# Side chain by side chain: a minibinder for cobalamin adenosyltransferase

How do you cover a surface where nonpolar side chains lie among polar and charged ones? Burying carbon is generally favorable, but a polar group stripped of water needs a new partner. That is the problem posed by this site on cobalamin adenosyltransferase from Hyphomicrobiales, approached here with a 94-residue minibinder. None of these binders has been made or tested; all structures and binding effects are computed.

Target sequence: MIETSMSQATALNVPCSIAVIGPDGYLLSFERQDGAMTGSVELAINKAFTAQIFNNGTDRLSVLAQPGAELFGIQHSHNGRVVVFGGGIPIQFQGQVIGAIGVSGGTVAEDVAIAETGAGILTERLVSCGA

Starting binder: GEIRFKPESISHEIQQRQPDGKVRPVPKKMDYSKIRTLKELVALGKKYRKEEGLTLLELSVNIYENYEPSAAVFFVFKDKKGNRILLSFRALLQ

Predicted complex (target, then binder):
């Protein structure tokens, strides 16, 4: 899971922080790649937190949190820990949220791709020599 | 079984990351009119690789079955200048 996300981040040349949290919200795994901005550490953790507690990708929450949308203001919930931009993906097993993965360090699209790849149930990857 | 998509549900995005970390969108149009299956969508990404002279570093296929069933397909390429290219597809499952 975290190794899968780290592999894609490396392939993208994106130095990032990757956080995996478990069913009870405890941090189970964390990696900060060399060169990842200090701000990416808490963002990765908070993206995972957000995705788990709302059972939703943080990119999907972004749409709902826009001014005039139903959940505008949700980013102020939970002492400001709620992140309303992409990079957090819930992990489900048999219809239940068992955790989440959070990624920060690249563009939102890169963070989302890295997080979704680590959370994916079905993932096909090619690892080239010398990558 | 074969994974198939709802008509007109396919979208894509391409970003290029230069070795210095600068990122820009790549405004490339793609024709989805004949694409109906996951295998066909993957083939479209491999066609793009060939046409642009890119090296494939990773391919990720991610299936989501909750709420609105969907797929995300991520291609990570490298070009001859060392840029990293992220081609992302999204589609709704039929």
């Amino acid at each position: 899971m975290i190794e899968t996300s780290m592999s894609q981040a490396t392939a993208l040349n994106v130095p990032c922080s990757i956080a995996v949290i478990g069913p009870d919200g405890y941090l189970l795994s964390f990696e900060r790649q060399d060169g990842a901005m200090t701000g990416s550490v808490e963002l990765a953790i908070n993206k995972a937190f957000t995705a788990q507690i709302f059972n939703n990708g943080t990119d999907r929450l972004s749409v709902l949190a826009q001014p005039g949308a139903e959940l505008f203001g949700i980013q102020h919930s939970h002492n400001g820990r709620v992140v309303v931009f992409g990079g957090g993906i819930p992990i489900q097993f048999q219809g239940q949220v068992i955790g989440a993965i959070g990624v920060s360090g690249g563009t939102v699209a890169e963070d989302v791709a890295i997080a979704e790849t680590g959370a994916g149930i079905l993932t096909e990857r090619l690892v080239s020599c010398g990558a | 079984g074969e994974i198939r998509f709802k008509p007109e549900s396919i979208s894509h995005e391409i970003q290029q990351r230069q070795p210095d970390g600068k990122v820009r969108p790549v405004p490339k149009k793609m024709d989805y009119s004949k694409i109906r299956t996951l295998k066909e969508l993957v083939a479209l990404g491999k066609k793009y690789r060939k046409e642009e002279g890119l090296t494939l570093l990773e391919l990720s296929v991610n299936i989501y079955e909750n709420y609105e069933p969907s797929a995300a397909v991520f291609f990570v390429f490298k070009d001859k200048k060392g840029n990293r290219i992220l081609l992302s597809f999204r589609a709704l499952l039929q």

Each round makes one or more substitutions in the parent sequence, meaning the best binder so far, and compares the variant with it.

## Round 1: F74H

Does F74H hurt predicted binding?

Prediction: No, it helps greatly. On binder strand 4, phenylalanine rests against A113 and E116 of a target helix. Histidine keeps both contacts and adds a hydrogen bond to E116, so a polar ring probably suits this carboxylate better than a hydrocarbon one. F74H joins the parent sequence.

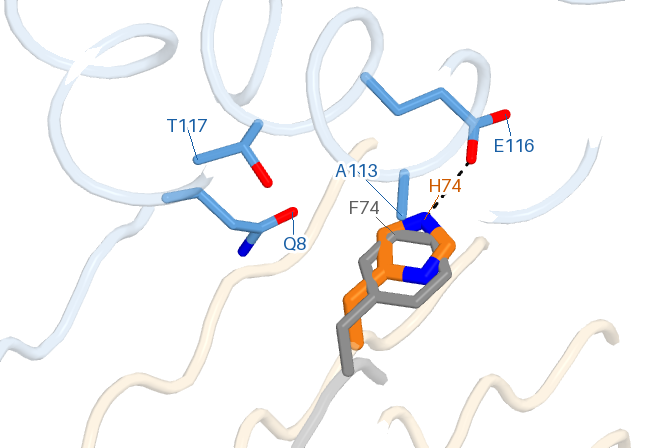
F74H near target A113 and E116, with the old side chain gray, the new one orange and target residues blue. Dashes in these pictures mark polar contacts in a single prediction; the text goes by what most predictions agree on, which may be fewer bonds.

## Round 2: R17K and L59R

Is the interaction likely to be reinforced by R17K with L59R?

Prediction: No, it is likely undermined severely. On binder strand 1, lysine retains arginine's salt bridge to target E110, but trades packing against target N13 and V14 for hydrogen bonds to the target backbone. On strand 3, L59R loses a backbone hydrogen bond with target E124 and only grazes target V127. Either substitution could be responsible, and neither is kept.

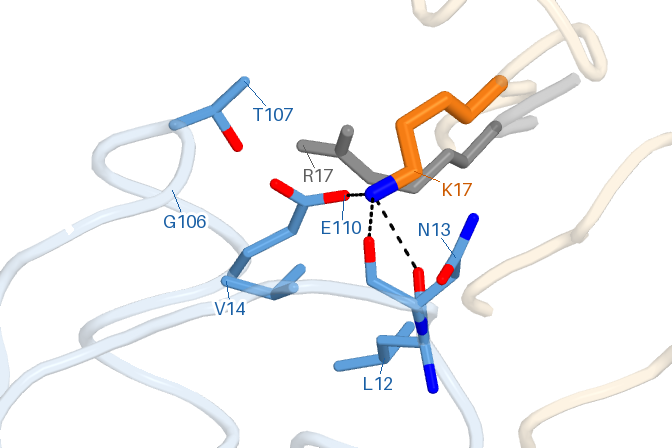
R17K beside target L12, N13, V14 and E110.

## Round 3: V23S and L57E

Does the variant with V23S and L57E show enhanced predicted affinity over the parent sequence?

Prediction: Yes, enhanced. On binder strand 2, V23S exchanges contact with target T107 for a hydrogen bond to target E110, a natural partner for a hydroxyl. On strand 3, L57E gives up contact with target A11, while its backbone pairs with target S128. This round cannot divide the credit, and both substitutions carry forward.

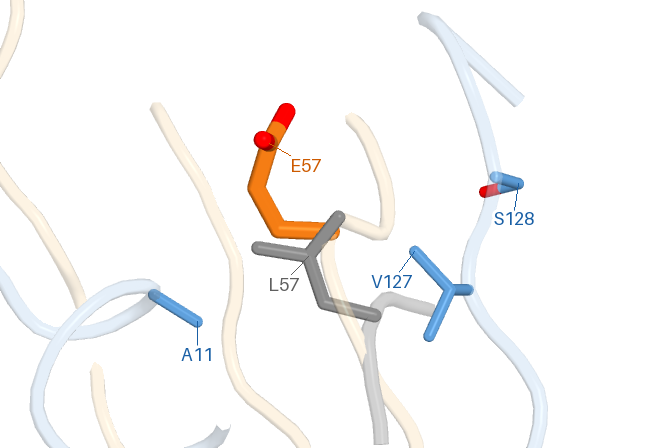
L57E with target A11, V127 and S128.

## Round 4: Y64F

Is Y64F expected to give a better binder, a worse binder or an equivalent one?

Prediction: A better binder. Both rings lie against target E116, A119 and G120, though only tyrosine hydrogen-bonds to the E116 backbone. Elsewhere on binder strand 3, L59 gains contact with target E124, and S60 and N62 with target T117. Removing the hydroxyl may let the strand settle more closely. Y64F is kept.

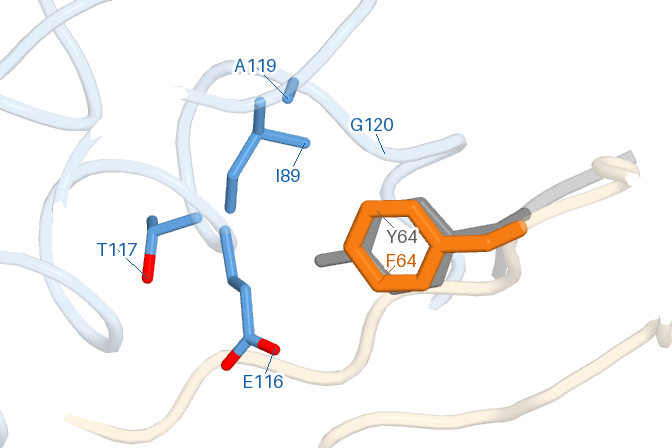
Y64F beside target E116, A119 and G120.

## Round 5: R17A

Does R17A hurt modelled binding?

Prediction: Yes, badly. Binder R17 lies along target loop residues N13 and V14 and forms a salt bridge with target E110. Alanine, short and uncharged, makes no lasting contact with the target, which probably explains the loss. The parent sequence stands.

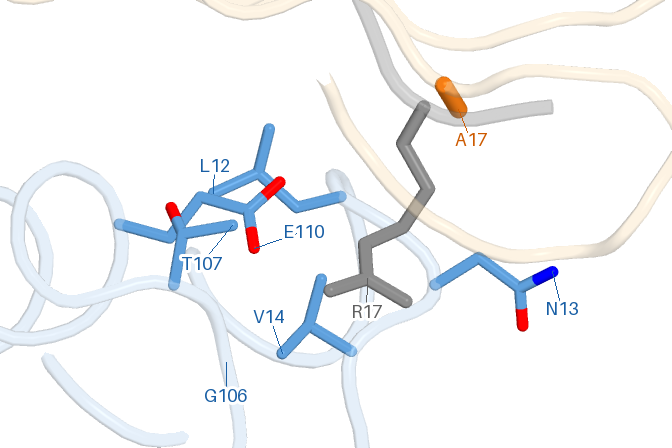
R17A near target N13, V14 and E110.

## Round 6: R90M

Is R90M likely to reinforce the interaction?

Prediction: No, it likely undermines it greatly. R90, on binder strand 5, forms a salt bridge with target E116. Methionine is long but neutral, so the missing charge is a plausible cause. The variant cannot be placed reliably on the target, however, so its contacts are unknown. R90 stays.

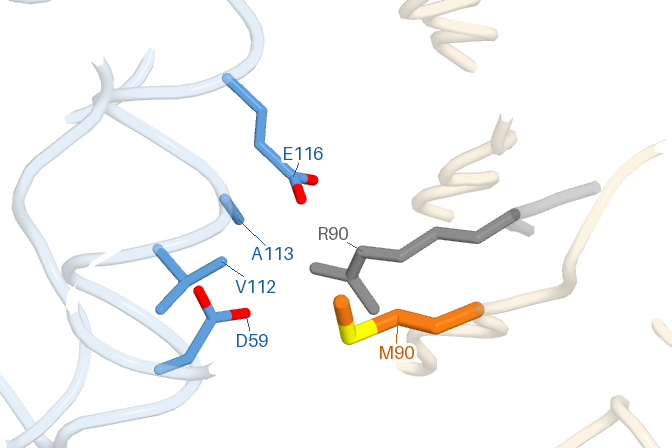
R90M with target V112, A113 and E116.

## Round 7: R17K

Does R17K alone enhance computed affinity over the parent sequence?

Prediction: No, it is sharply diminished. Lysine still touches target N13 and V14 and bridges to target E110, so the local contacts do not explain the drop. Farther away, binder V61 loses a hydrogen bond to target T123, and binder L59 and V61 lose packing against target E124. Arginine's reach and flat guanidinium group may position the binder in a way charge alone cannot. R17K is dropped.

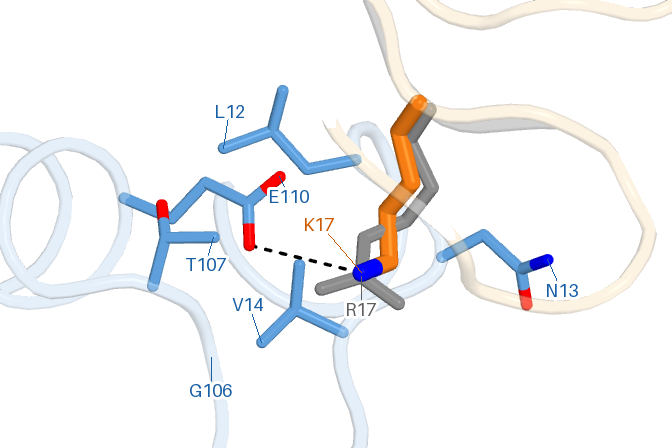
R17K alongside target N13, V14 and E110.

## Round 8: H74N

How should H74N fare: better binder, worse binder or equivalent?

Prediction: Equivalent. Asparagine no longer packs against target E116, but it preserves the hydrogen bond to it and the contact with target A113. Set beside phenylalanine in round 1, this suggests that a hydrogen-bond donor matters more here than a ring. The parent sequence retains H74.

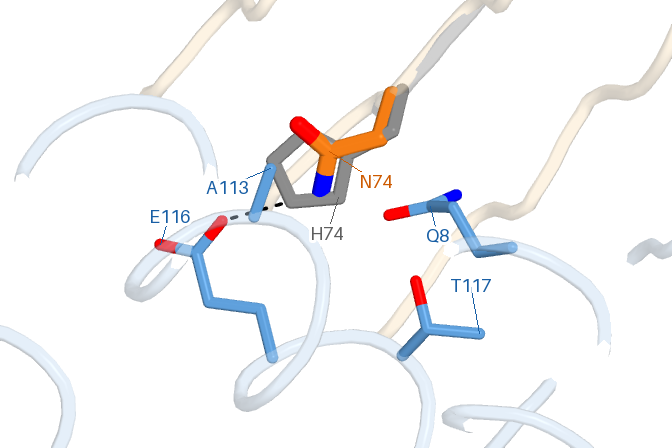
H74N near target A113 and E116.

## Round 9: E58F

Is E58F expected to hurt binding?

Prediction: No, binding is essentially unchanged. On binder strand 3, glutamate hydrogen-bonds to target S7 and the Q8 backbone and forms a salt bridge with target R125. Phenylalanine forfeits these bonds but extends the packing to target A11 and T117. Added burial may offset the lost polar interactions. E58 remains.

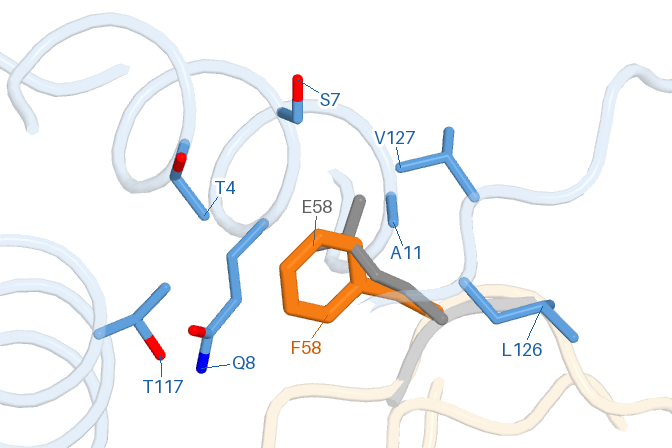
E58F among target S7, Q8, A11, T117 and V127.

## Round 10: R90N

Is the interaction likely to be strengthened by R90N?

Prediction: No, it is likely much weaker. Asparagine is polar but short and neutral, and cannot replace the salt bridge to target E116. This variant's placement is also uncertain, but alongside methionine it suggests that neither polarity nor length alone replaces arginine. The parent sequence is unchanged.

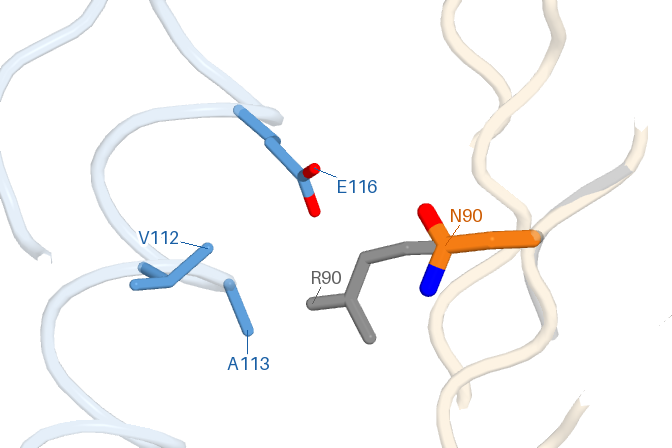
R90N, overlaid on the earlier design's pose, near target V112, A113 and E116.

## Round 11: N62H

Does the N62H variant show higher modelled affinity than the parent sequence?

Prediction: No, lower. On binder strand 3, asparagine hydrogen-bonds to the backbone of target T117 and nestles against target T117, G120 and L122. Histidine keeps only the packing with T117, and binder E58 loses its hydrogen bonds to target S7 and Q8. The ring may be too bulky for this spot. N62 stays.

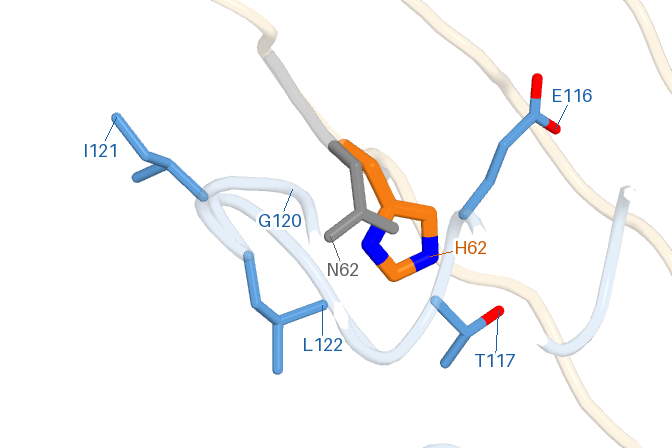
N62H beside target T117, G120 and L122.

## Round 12: R17N

Would you predict a better, worse or equivalent binder from R17N?

Prediction: A far worse binder. Asparagine hydrogen-bonds to the backbone of target L12 and N13, but lacks arginine's loop packing and its salt bridge to target E110. Binder V61 also loses its backbone pairing with target T123. Together with alanine and lysine, this points to a need for both arginine's shape and its charge. R17 is retained.

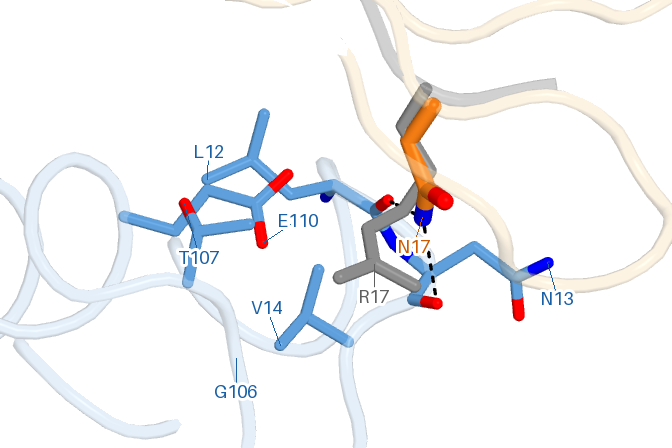
R17N with target L12, N13, V14 and E110.

## Round 13: S60Q

Does S60Q weaken computed binding?

Prediction: No, binding stays about the same. On binder strand 3, serine hydrogen-bonds to target Q8 and T117. The longer glutamine instead reaches the backbone of target T4 and lies against target T117, L122 and R125, while neighboring binder residues shed some contacts. The trade appears even, and S60 is kept.

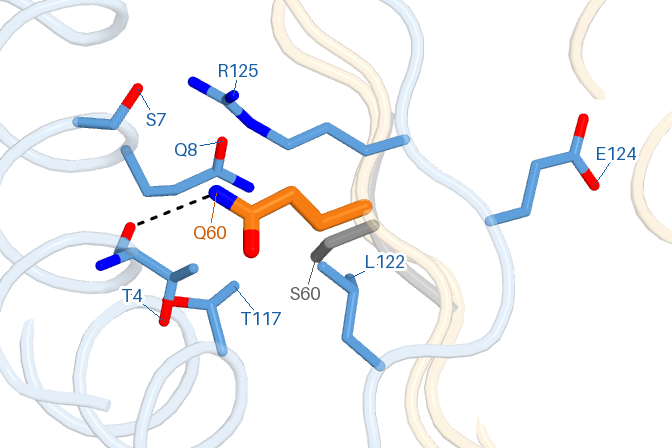
S60Q among target T4, Q8, T117, L122 and R125.

## Round 14: E57L

Is E57L likely to reinforce the interaction?

Prediction: No, it likely leaves it as is. Binder residue 57 pairs with target S128 through its backbone, which either side chain allows. Since this reverses one substitution from round 3 without evident cost, V23S is the likelier source of that gain. The parent sequence keeps E57.

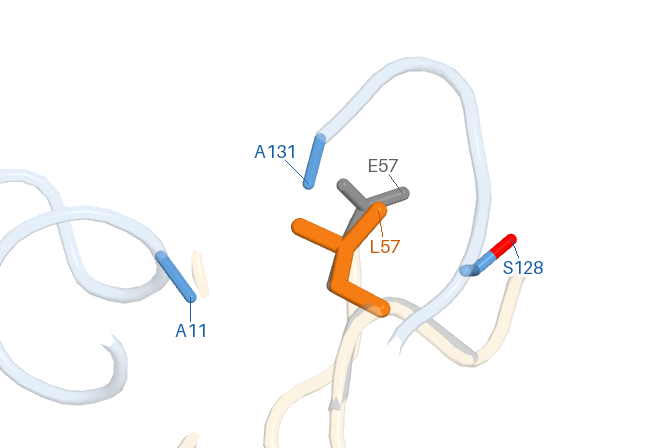
E57L near target A11, S128 and A131.

## Round 15: L59P

Does the L59P variant show enhanced predicted affinity?

Prediction: No, greatly diminished. Binder L59 packs against target strand residues E124 and L126 and shares a backbone hydrogen bond with L126. Proline merely brushes E124, and binder E57 loses its pairing with target S128. With no amide hydrogen and a constrained backbone, proline probably disrupts the pairing of the strands. L59P is set aside.

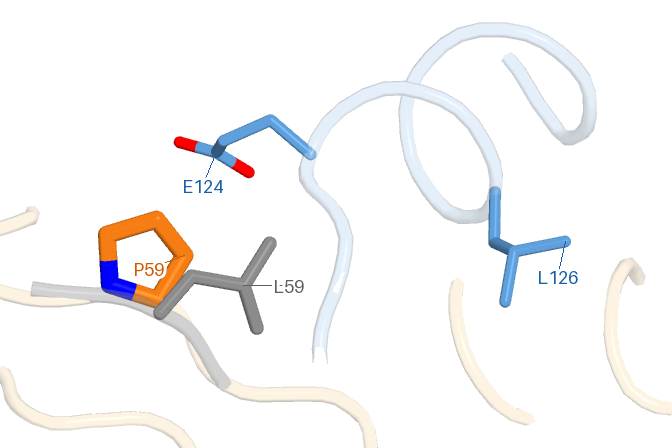
L59P beside target E124 and L126.

## Round 16: L86F and R90K

Are L86F and R90K together expected to make the binder better, worse or equivalent?

Prediction: Far worse. On binder strand 5, phenylalanine keeps leucine's contacts with target L12 and A113 but loses target E110, while lysine preserves the salt bridge to target E116. Contacts also shift elsewhere, with binder S60 losing its hydrogen bond to target T117. The larger ring, the shorter cation or both could be at fault. Neither substitution is kept.

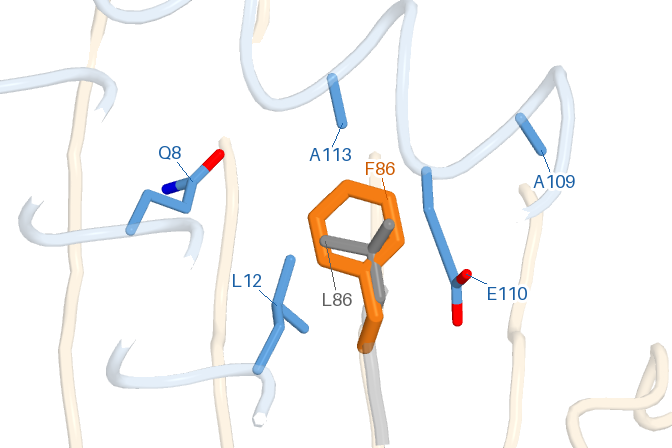
L86F near target L12, E110 and A113.

## The resulting design and what the target wants

The best design overall is the one from round 4, carrying V23S, L57E, Y64F and F74H. It is predicted to bind far better than the starting binder, with a confidently modelled interface.

Final binder: GEIRFKPESISHEIQQRQPDGKSRPVPKKMDYSKIRTLKELVALGKKYRKEEGLTLEELSVNIFENYEPSAAVHFVFKDKKGNRILLSFRALLQ

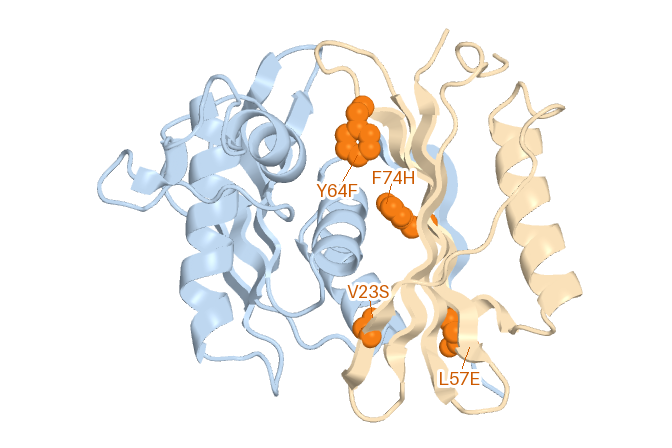
The whole final complex, with the target pale blue, the binder pale orange and side chains that differ from the start as orange spheres.

The predictions favor polar partners for the target's glutamates E110 and E116. For E110, that means arginine at binder position 17, probably helped by serine at 23. For E116, it means arginine at binder position 90 and a hydrogen-bond donor, histidine or asparagine, at 74.

They also favor keeping binder strand 3 paired, backbone to backbone, with the target stretch from I121 to S128. Along that binder strand, the preferred residues are leucine at 59, a compact asparagine at 62 and phenylalanine at 64, while 57, 58 and 60 tolerate the alternatives tried. Binder V76 and L86 supply nonpolar packing around target L12, though neither is varied alone.

The predictions argue against replacing binder R17, even with lysine, and against neutral residues at 90, histidine at 62, proline at 59 and the combination of L86F with R90K.